Student: The target is a bacterial fumarylacetoacetase-like C-terminal domain-containing protein: MDHIRETGARAPERPVLFAKFPNALNDPYGDVVLDPALTEQGDYEAELAVIIGAHTRRVTVSQALASVYGYAVANDVSARDWQTRDMQLARSKSFDTFCPLGPWITTADEVPDPQELAIRSWVNGEARQDSSTKEMLYGVAELIEFFARGMTLEPGDVILTGTPHGVGFAMDPPRFLAPGDVVRCEVEGLGVIENRMVGPHS

The starting minibinder is: MDFDDEFEEFEEYLDELEEKLEEEDDEYEEENDDDDDDDDDDDDRRRRLLEGMSPSRRRWPLLAPLMKELVRRVISVHND

Backbone model:
């Protein structure tokens, strides 16, 4: 609910799925390219990532977490100007380098409750997001149940479960990422990813 | 629903990918000293743990070579 309230968007009746195409995947410490010819509104989104370890279709909520192999930290980097113009989010989230993920998969047995983890982010050491997975509108199990109704989730599928309040787009005035900025994202117990924003010629 | 067999297959796949990464690192590191990390020891310990009584899991570094082979699809969610 945090992110929905700060953006003024309506709360969805159901979780809303967007593709983030695999070309966007980036190292936990890799550079994120902000090309000004494409976007001037790059933005961070710290998220709990869920790694599916089994073919999963038509599971109940109570069965859903059993399909999770493990968890990681992600930054669901977004081009807000494209997000506004396209009326769908797959492209605005899928520019090359726009999905830092890591630093490792922590196996599910080490994470007894994925809904009790702190989520934090910083830009240049300045705190931006400081919340918890308990604020997710739909928990990990509920997301898996919903998405597995009509599609088979497969080993190696990654679900980025949503971001808390504090994204740059929601600030007053909005503050977007610029080359030279360093974004750090943390989920409790899962480690830290940290990525420098760079221009296409840096 | 019983996912144990699939998790075993998935972990075998992850082991294979990480072994490939270690072989590439070893070839590169033949020119370097031995003040390197503990990843090789952690991988051996992880294998031994899988053979033990506990179905304990381990951590898998998400560096680009592993990530490119592992990740099938990324699903982003609007969820707050």
């Amino acid at each position: 609910m945090d992110h929905i309230r700060e953006t003024g968007a309506r709360a969805p009746e159901r979780p809303v799925l967007f593709a983030k195409f695999p070309n966007a995947l980036n190292d936990p410490y890799g550079d994120v390219v902000l090309d000004p010819a494409l976007t001037e509104q790059g933005d961070y989104e710290a998220e709990l990532a869920v790694i599916i370890g089994a073919h999963t279709r038509r599971v109940t909520v109570s069965q859903a977490l059993a399909s999770v192999y493990g968890y990681a930290v992600a930054n669901d980097v977004s081009a807000r100007d494209w997000q506004t113009r396209d009326m769908q989010l797959a492209r605005s989230k899928s520019f090359d380098t726009f999905c830092p993920l890591g630093p490792w998969i922590t196996t599910a047995d080490e994470v007894p409750d994925p809904q009790e983890l702190a989520i934090r982010s910083w830009v240049n050491g300045e705190a931006r997001q400081d919340s918890s997975t308990k604020e997710m509108l739909y928990g990990v199990a509920e997301l898996i149940e919903f998405f597995a109704r009509g599609m088979t989730l497969e080993p190696g599928d990654v679900i980025l479960t949503g971001t808390p309040h504090g994204v740059g787009f929601a600030m007053d005035p909005p503050r977007f990422l610029a080359p030279g900025d360093v974004v750090r994202c943390e989920v409790e117990g899962l480690g830290v990813i940290e990525n420098r924003m760079v221009g296409p010629h840096s | 629903m019983d996912f144990d067999d699939e998790f075993e297959e998935f972990e075998e796949y992850l082991d294979e990918l990480e072994e490939k990464l270690e072989e590439e690192d070893d070839e590169y590191e033949e020119e370097n000293d031995d003040d390197d990390d503990d990843d090789d020891d952690d991988d051996d310990r992880r294998r031994r743990l899988l053979e033990g009584m506990s179905p304990s899991r381990r951590r898998w570094p998400l560096l680009a070579p592993l990530m490119k082979e592992l990740v099938r699809r990324v699903i982003s969610v609007h969820n707050d």

Every structure and outcome here is predicted, and none is measured. What does Ala64Asn/Val74Asp do?

Tutor: Predicted affinity falls. Val74, in the binder's second strand, lies against target Lys20, Leu25 and Leu160 and forms a backbone hydrogen bond with Lys20. Asp74 trades all this for contact with target Phe21, while Asn64, in the third helix, keeps its backbone bond to target Asp27. A charge on a largely greasy patch is the likelier problem.

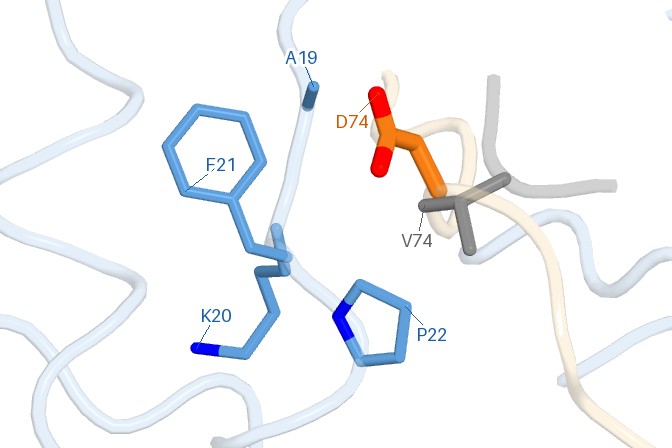
Val74Asp near target Lys20 and Phe21, with the old side chain gray, the new one orange and target residues blue. Here and below, any dashes link polar atoms that lie close in one sampled model; the text follows the consensus of the predictions, so the two can differ.

Student: What about Leu49Val/Ala64Leu?

Tutor: Predicted affinity rises, and this design becomes the template. In the second helix, Leu49 has no lasting contact, whereas Val49 meets target Pro28 and Tyr29. Leu64 keeps the bond to target Asp27 and reaches Leu25. Either new hydrophobic contact could help.

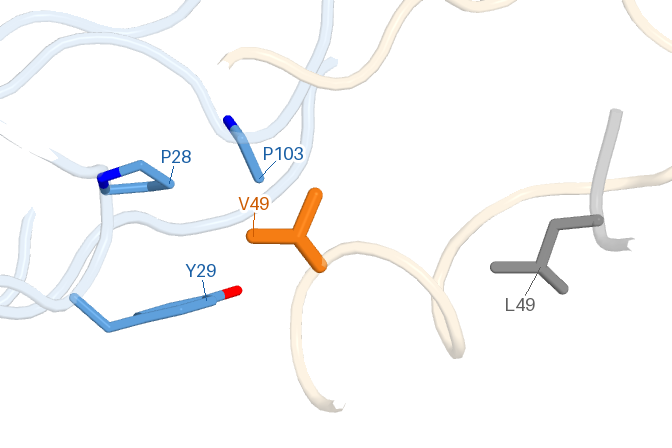
Leu49Val beside target Pro28 and Tyr29.

Student: And Leu70Val/Val71Thr?

Tutor: That lowers predicted affinity. Position 70, in the third helix, only grazes the target either way. Val71, in the following loop, touches target Leu25 and Val158, but Thr71 keeps only Leu25. Its hydroxyl may be a poor match for these nonpolar neighbors.

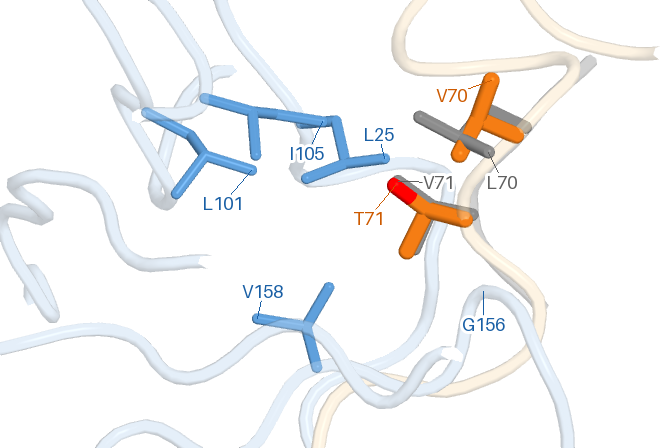
Leu70Val/Val71Thr near target Leu25, Gly156 and Val158.

Student: How does Ser76Thr/Asp80Ala fare?

Tutor: Predicted affinity holds steady, so the template stays. Thr76, in the second strand, retains serine's hydrogen bonds to target Phe18 and Asp76 and adds contact with Lys93 and Leu160. At the binder's tip, Asp80 hardly engages, while Ala80 makes backbone bonds to target His3 and Ile4. The additions bring no evident benefit.

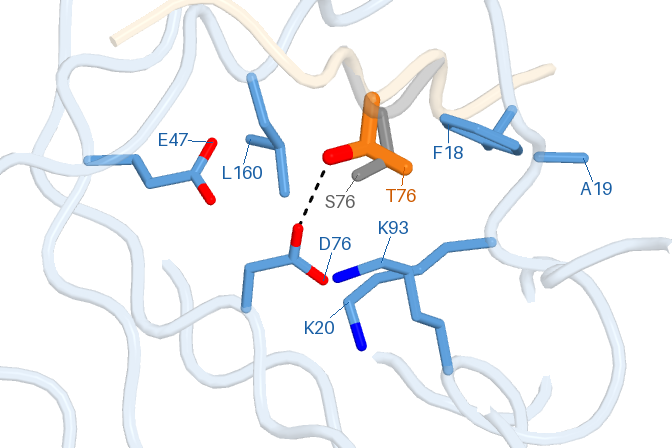
Ser76Thr among target Phe18, Asp76, Lys93 and Leu160.

Student: What happens with Phe10Gly/Leu62Lys?

Tutor: Predicted affinity falls sharply, and the binder cannot be placed reliably. Phe10, in the first helix, normally covers target Ile51, Gly53, Tyr69, Pro155 and Gly156, while the loop residue Leu62 rests on Leu101, Gly102, Trp104 and Ile105. Glycine removes the ring and can loosen a helix, and lysine brings charge to a hydrophobic site. Either might be enough.

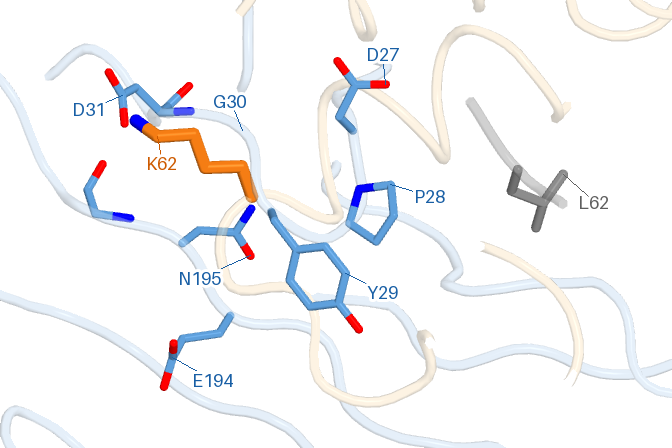
Leu62Lys laid onto the template's pose, near target Asp27, Pro28 and Tyr29.

Student: What comes of Phe7Lys/Arg58Lys/Met67Gln/Val74Ile?

Tutor: Predicted affinity rises, giving a new template. In the first helix, Lys7 gives up some of phenylalanine's packing but hydrogen-bonds to the backbone of target Ala66 and Val68. In the third, Gln67 keeps methionine's contact with target Leu25 and bonds to the backbone of Asn26 and Leu101. Ile74 reaches target Leu25, which valine misses in the previous template, and loop position 58 remains marginal. Polar groups satisfying exposed backbone and a larger hydrophobe are both plausible contributors.

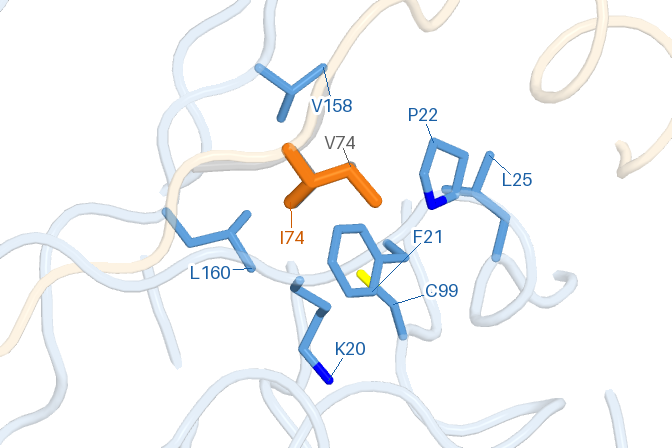
Val74Ile near target Lys20, Leu25 and Leu160.

Student: And Ser76Val/His78Ser?

Tutor: There is no real change in predicted affinity, and the template is kept. Val76 loses the hydrogen bond to target Asp76 but gains contact with Ala19, Lys20, Lys93 and Leu160, perhaps an even trade. Further along the strand, Ser78 preserves histidine's backbone bond to target Val16 and its contact with Phe18.

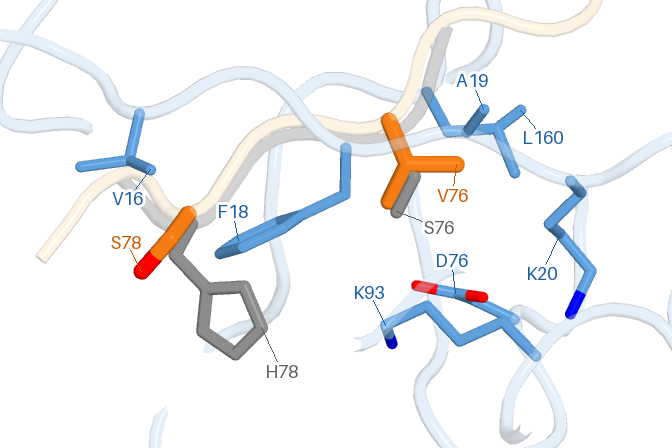
Ser76Val/His78Ser along target Val16, Phe18 and Lys20.

Student: What does Leu62Phe/Leu63Thr do?

Tutor: Predicted affinity goes up, and both substitutions enter the template. Phe62 keeps leucine's contacts and extends to target Ile51 and Ala72, suggesting that the ring fills this hydrophobic site more fully. Position 63 only brushes the target near Asp27, before and after. Binder Lys58 also gains hydrogen bonds to target Thr107 and contact with Glu110, so the gain may have several sources.

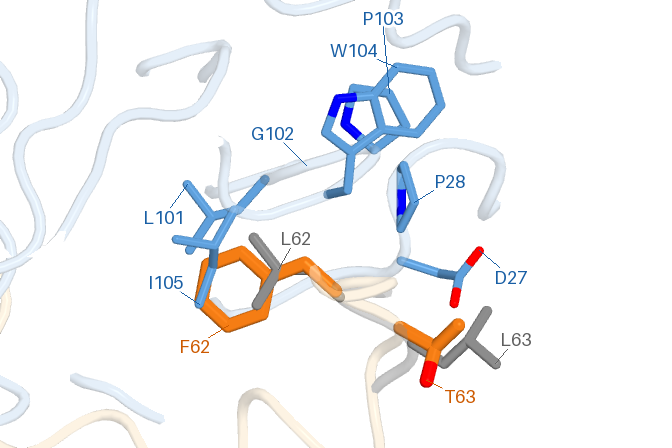
Leu62Phe/Leu63Thr near target Asp27, Leu101, Trp104 and Ile105.

Student: How about Arg57Ala/Arg59Lys/Trp60Leu/Val77Phe?

Tutor: Predicted affinity drops steeply. Ala57 loses a faint loop contact. In the first strand, Lys59 stays on target Trp104 and adds hydrogen bonds, but Leu60 cannot make tryptophan's bond to target Tyr69. In the second, Phe77 leaves valine's partner, target Phe147, for Pro15, Tyr138 and Leu143, and binder Asn79 loses hold of Tyr138. The missing indole or crowding at 77 could be responsible.

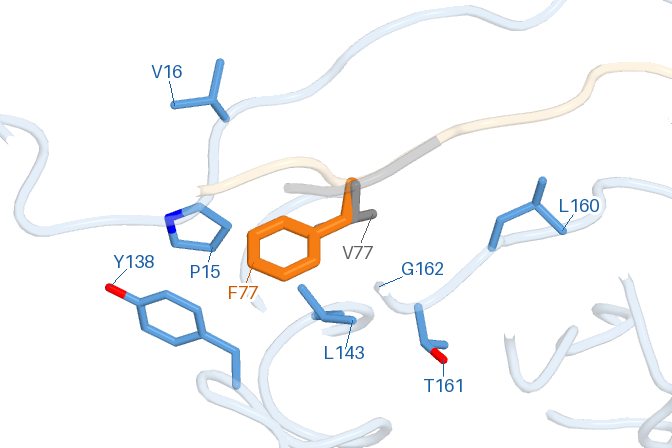
Val77Phe among target Pro15, Tyr138 and Leu143.

Student: What of Glu6Asp/Pro61Ala?

Tutor: Here predicted affinity falls. In the first helix, Asp6 keeps glutamate's hydrogen bonds to target His55 but no longer lies against it. Position 61, in the first strand, skims target Pro103 and Trp104 either way. Shorter reach or the loss of proline's rigidity may matter.

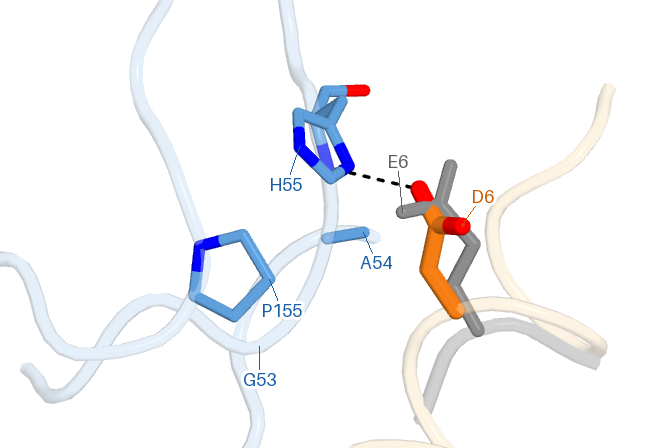
Glu6Asp beside target Ala54 and His55.

Student: And Met53Val/Asp80Trp?

Tutor: Predicted affinity stays level, and the template stands. Position 53, in the second helix, has no persistent contact with either residue. Unlike aspartate, Trp80 spreads across target Ile119, Met136, Pro164 and their neighbors, while binder His78 loses its backbone bond to target Val16. A broader interface need not be a better one.

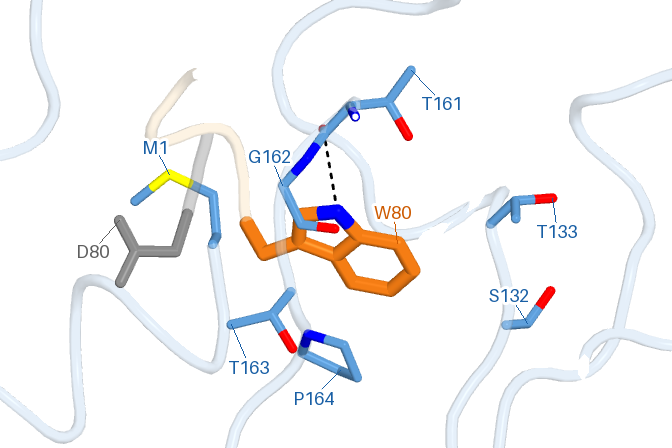
Asp80Trp near target Met1, Ser132, Thr163 and Pro164.

Student: What follows from Phe3Glu/Ser76Val?

Tutor: A large fall in predicted affinity. Phe3, in the first helix, covers target Ala54, Val59, Ala66 and Ser67. Glu3 holds none of these, and binder Glu6 loses its bonds to target His55. Val76 makes the same contacts as when it was tolerated alongside His78Ser, so suspicion falls on replacing a hydrophobic anchor with a charge.

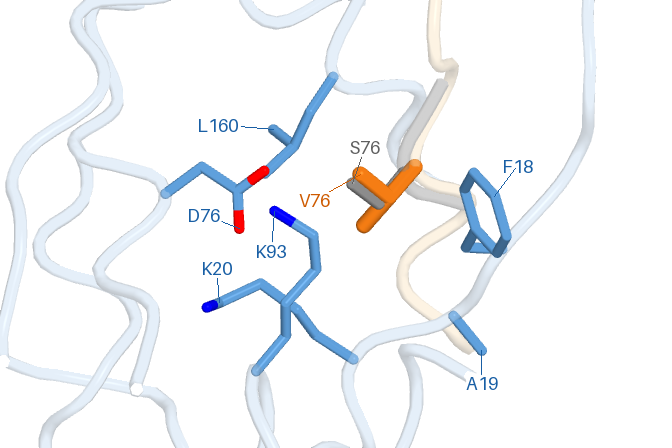
Ser76Val near target Phe18, Lys20 and Asp76.

Student: What about Thr63Lys/Gln67Glu/Arg73Glu/Asp80Phe?

Tutor: Predicted affinity falls heavily, and the pose shifts. In the second strand, Arg73 forms a salt bridge with target Asp157, whereas Glu73 sets like charges together. Glu67 loses glutamine's contacts, plausibly because a carboxylate cannot donate hydrogen bonds to backbone carbonyls. Lys63 now meets target Trp104, and Phe80 reaches Met136 and Pro164. The new acids are likely causes, though neither is isolated.

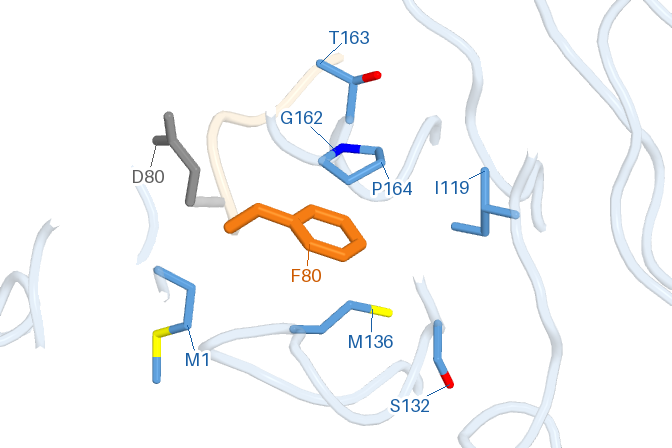
Asp80Phe near target Met1, Met136 and Pro164.

Student: How does Arg59Tyr/Arg72Gln turn out?

Tutor: Predicted affinity declines. Arg59 lies against target Trp104, which Tyr59 scarcely reaches. The loop residue Arg72 has a salt bridge to target Glu154 and a backbone bond to Gly156, and Gln72 loses both. Positive charge probably suits this acidic edge, though either loss could count.

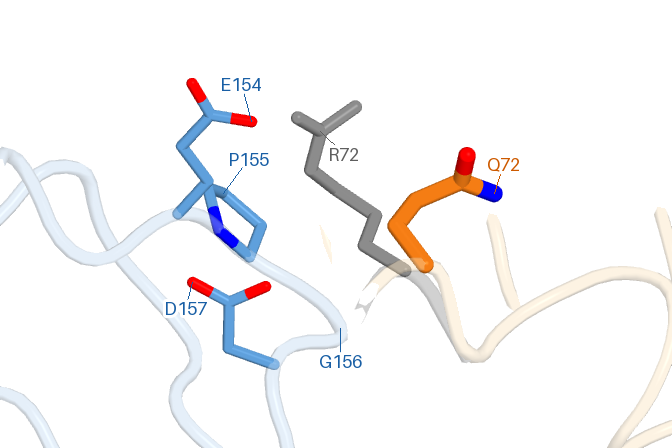
Arg72Gln near target Glu154, Gly156 and Asp157.

Student: And Lys58Ser/Arg59Ile?

Tutor: Predicted affinity is lower. Ser58 exchanges lysine's contacts with target Thr107 and Glu110 for Trp104 and Ile105, while Ile59 loses arginine's contact with Trp104. Long, basic side chains may hold this stretch in place better.

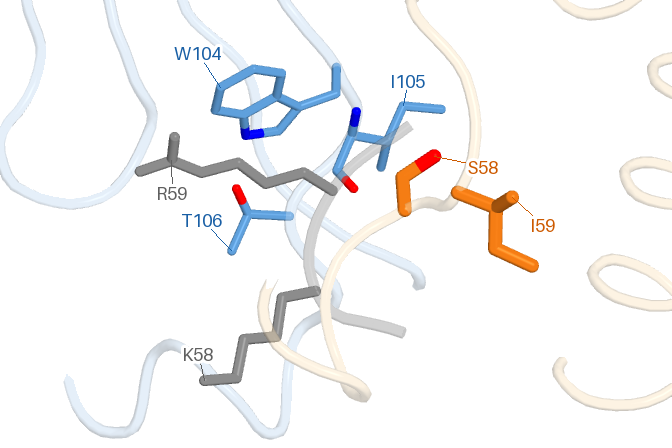
Lys58Ser/Arg59Ile near target Trp104, Ile105 and Thr106.

Student: Which design is best overall?

Tutor: The template carrying Phe7Lys/Leu49Val/Arg58Lys/Leu62Phe/Leu63Thr/Ala64Leu/Met67Gln/Val74Ile, whose predicted affinity is far above the starting design's. Its sequence is: MDFDDEKEEFEEYLDELEEKLEEEDDEYEEENDDDDDDDDDDDDRRRRVLEGMSPSRKRWPFTLPLQKELVRRIISVHND

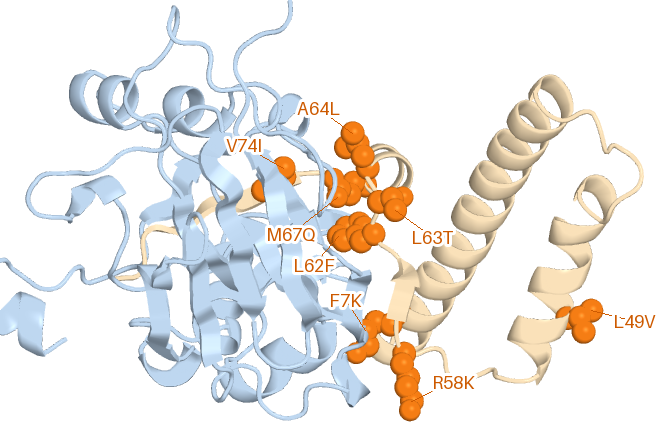
The final complex, with the target pale blue, the binder pale orange and side chains that differ from the start as orange spheres.

Student: What does this target want from a binder?

Tutor: The substitutions come in groups, so individual roles are inferred. The predictions favor aromatic anchors at binder positions 3, 10, 60 and 62, spanning the target surface around Ala54, Tyr69 and Ile105. They favor a strand pairing with the target's backbone at Val16 to Lys20 and Val158 to Leu160, with aliphatic side chains at binder positions 71, 74, 75 and 77. Leu64 suits target Leu25, Glu6 suits His55, and Lys7 and Gln67 offer donors to exposed target backbone. Long, basic residues are preferred at 58 and 59, as are arginines at 72 and 73, facing target Glu154 and Asp157.

Binder positions 76, 78 and 80 appear tolerant, with little to gain. The predictions argue against charge at 3, 62 or 74, acids at 67 or 73, and shrinking the aromatic anchors, and they suggest caution with a bulky ring at 77.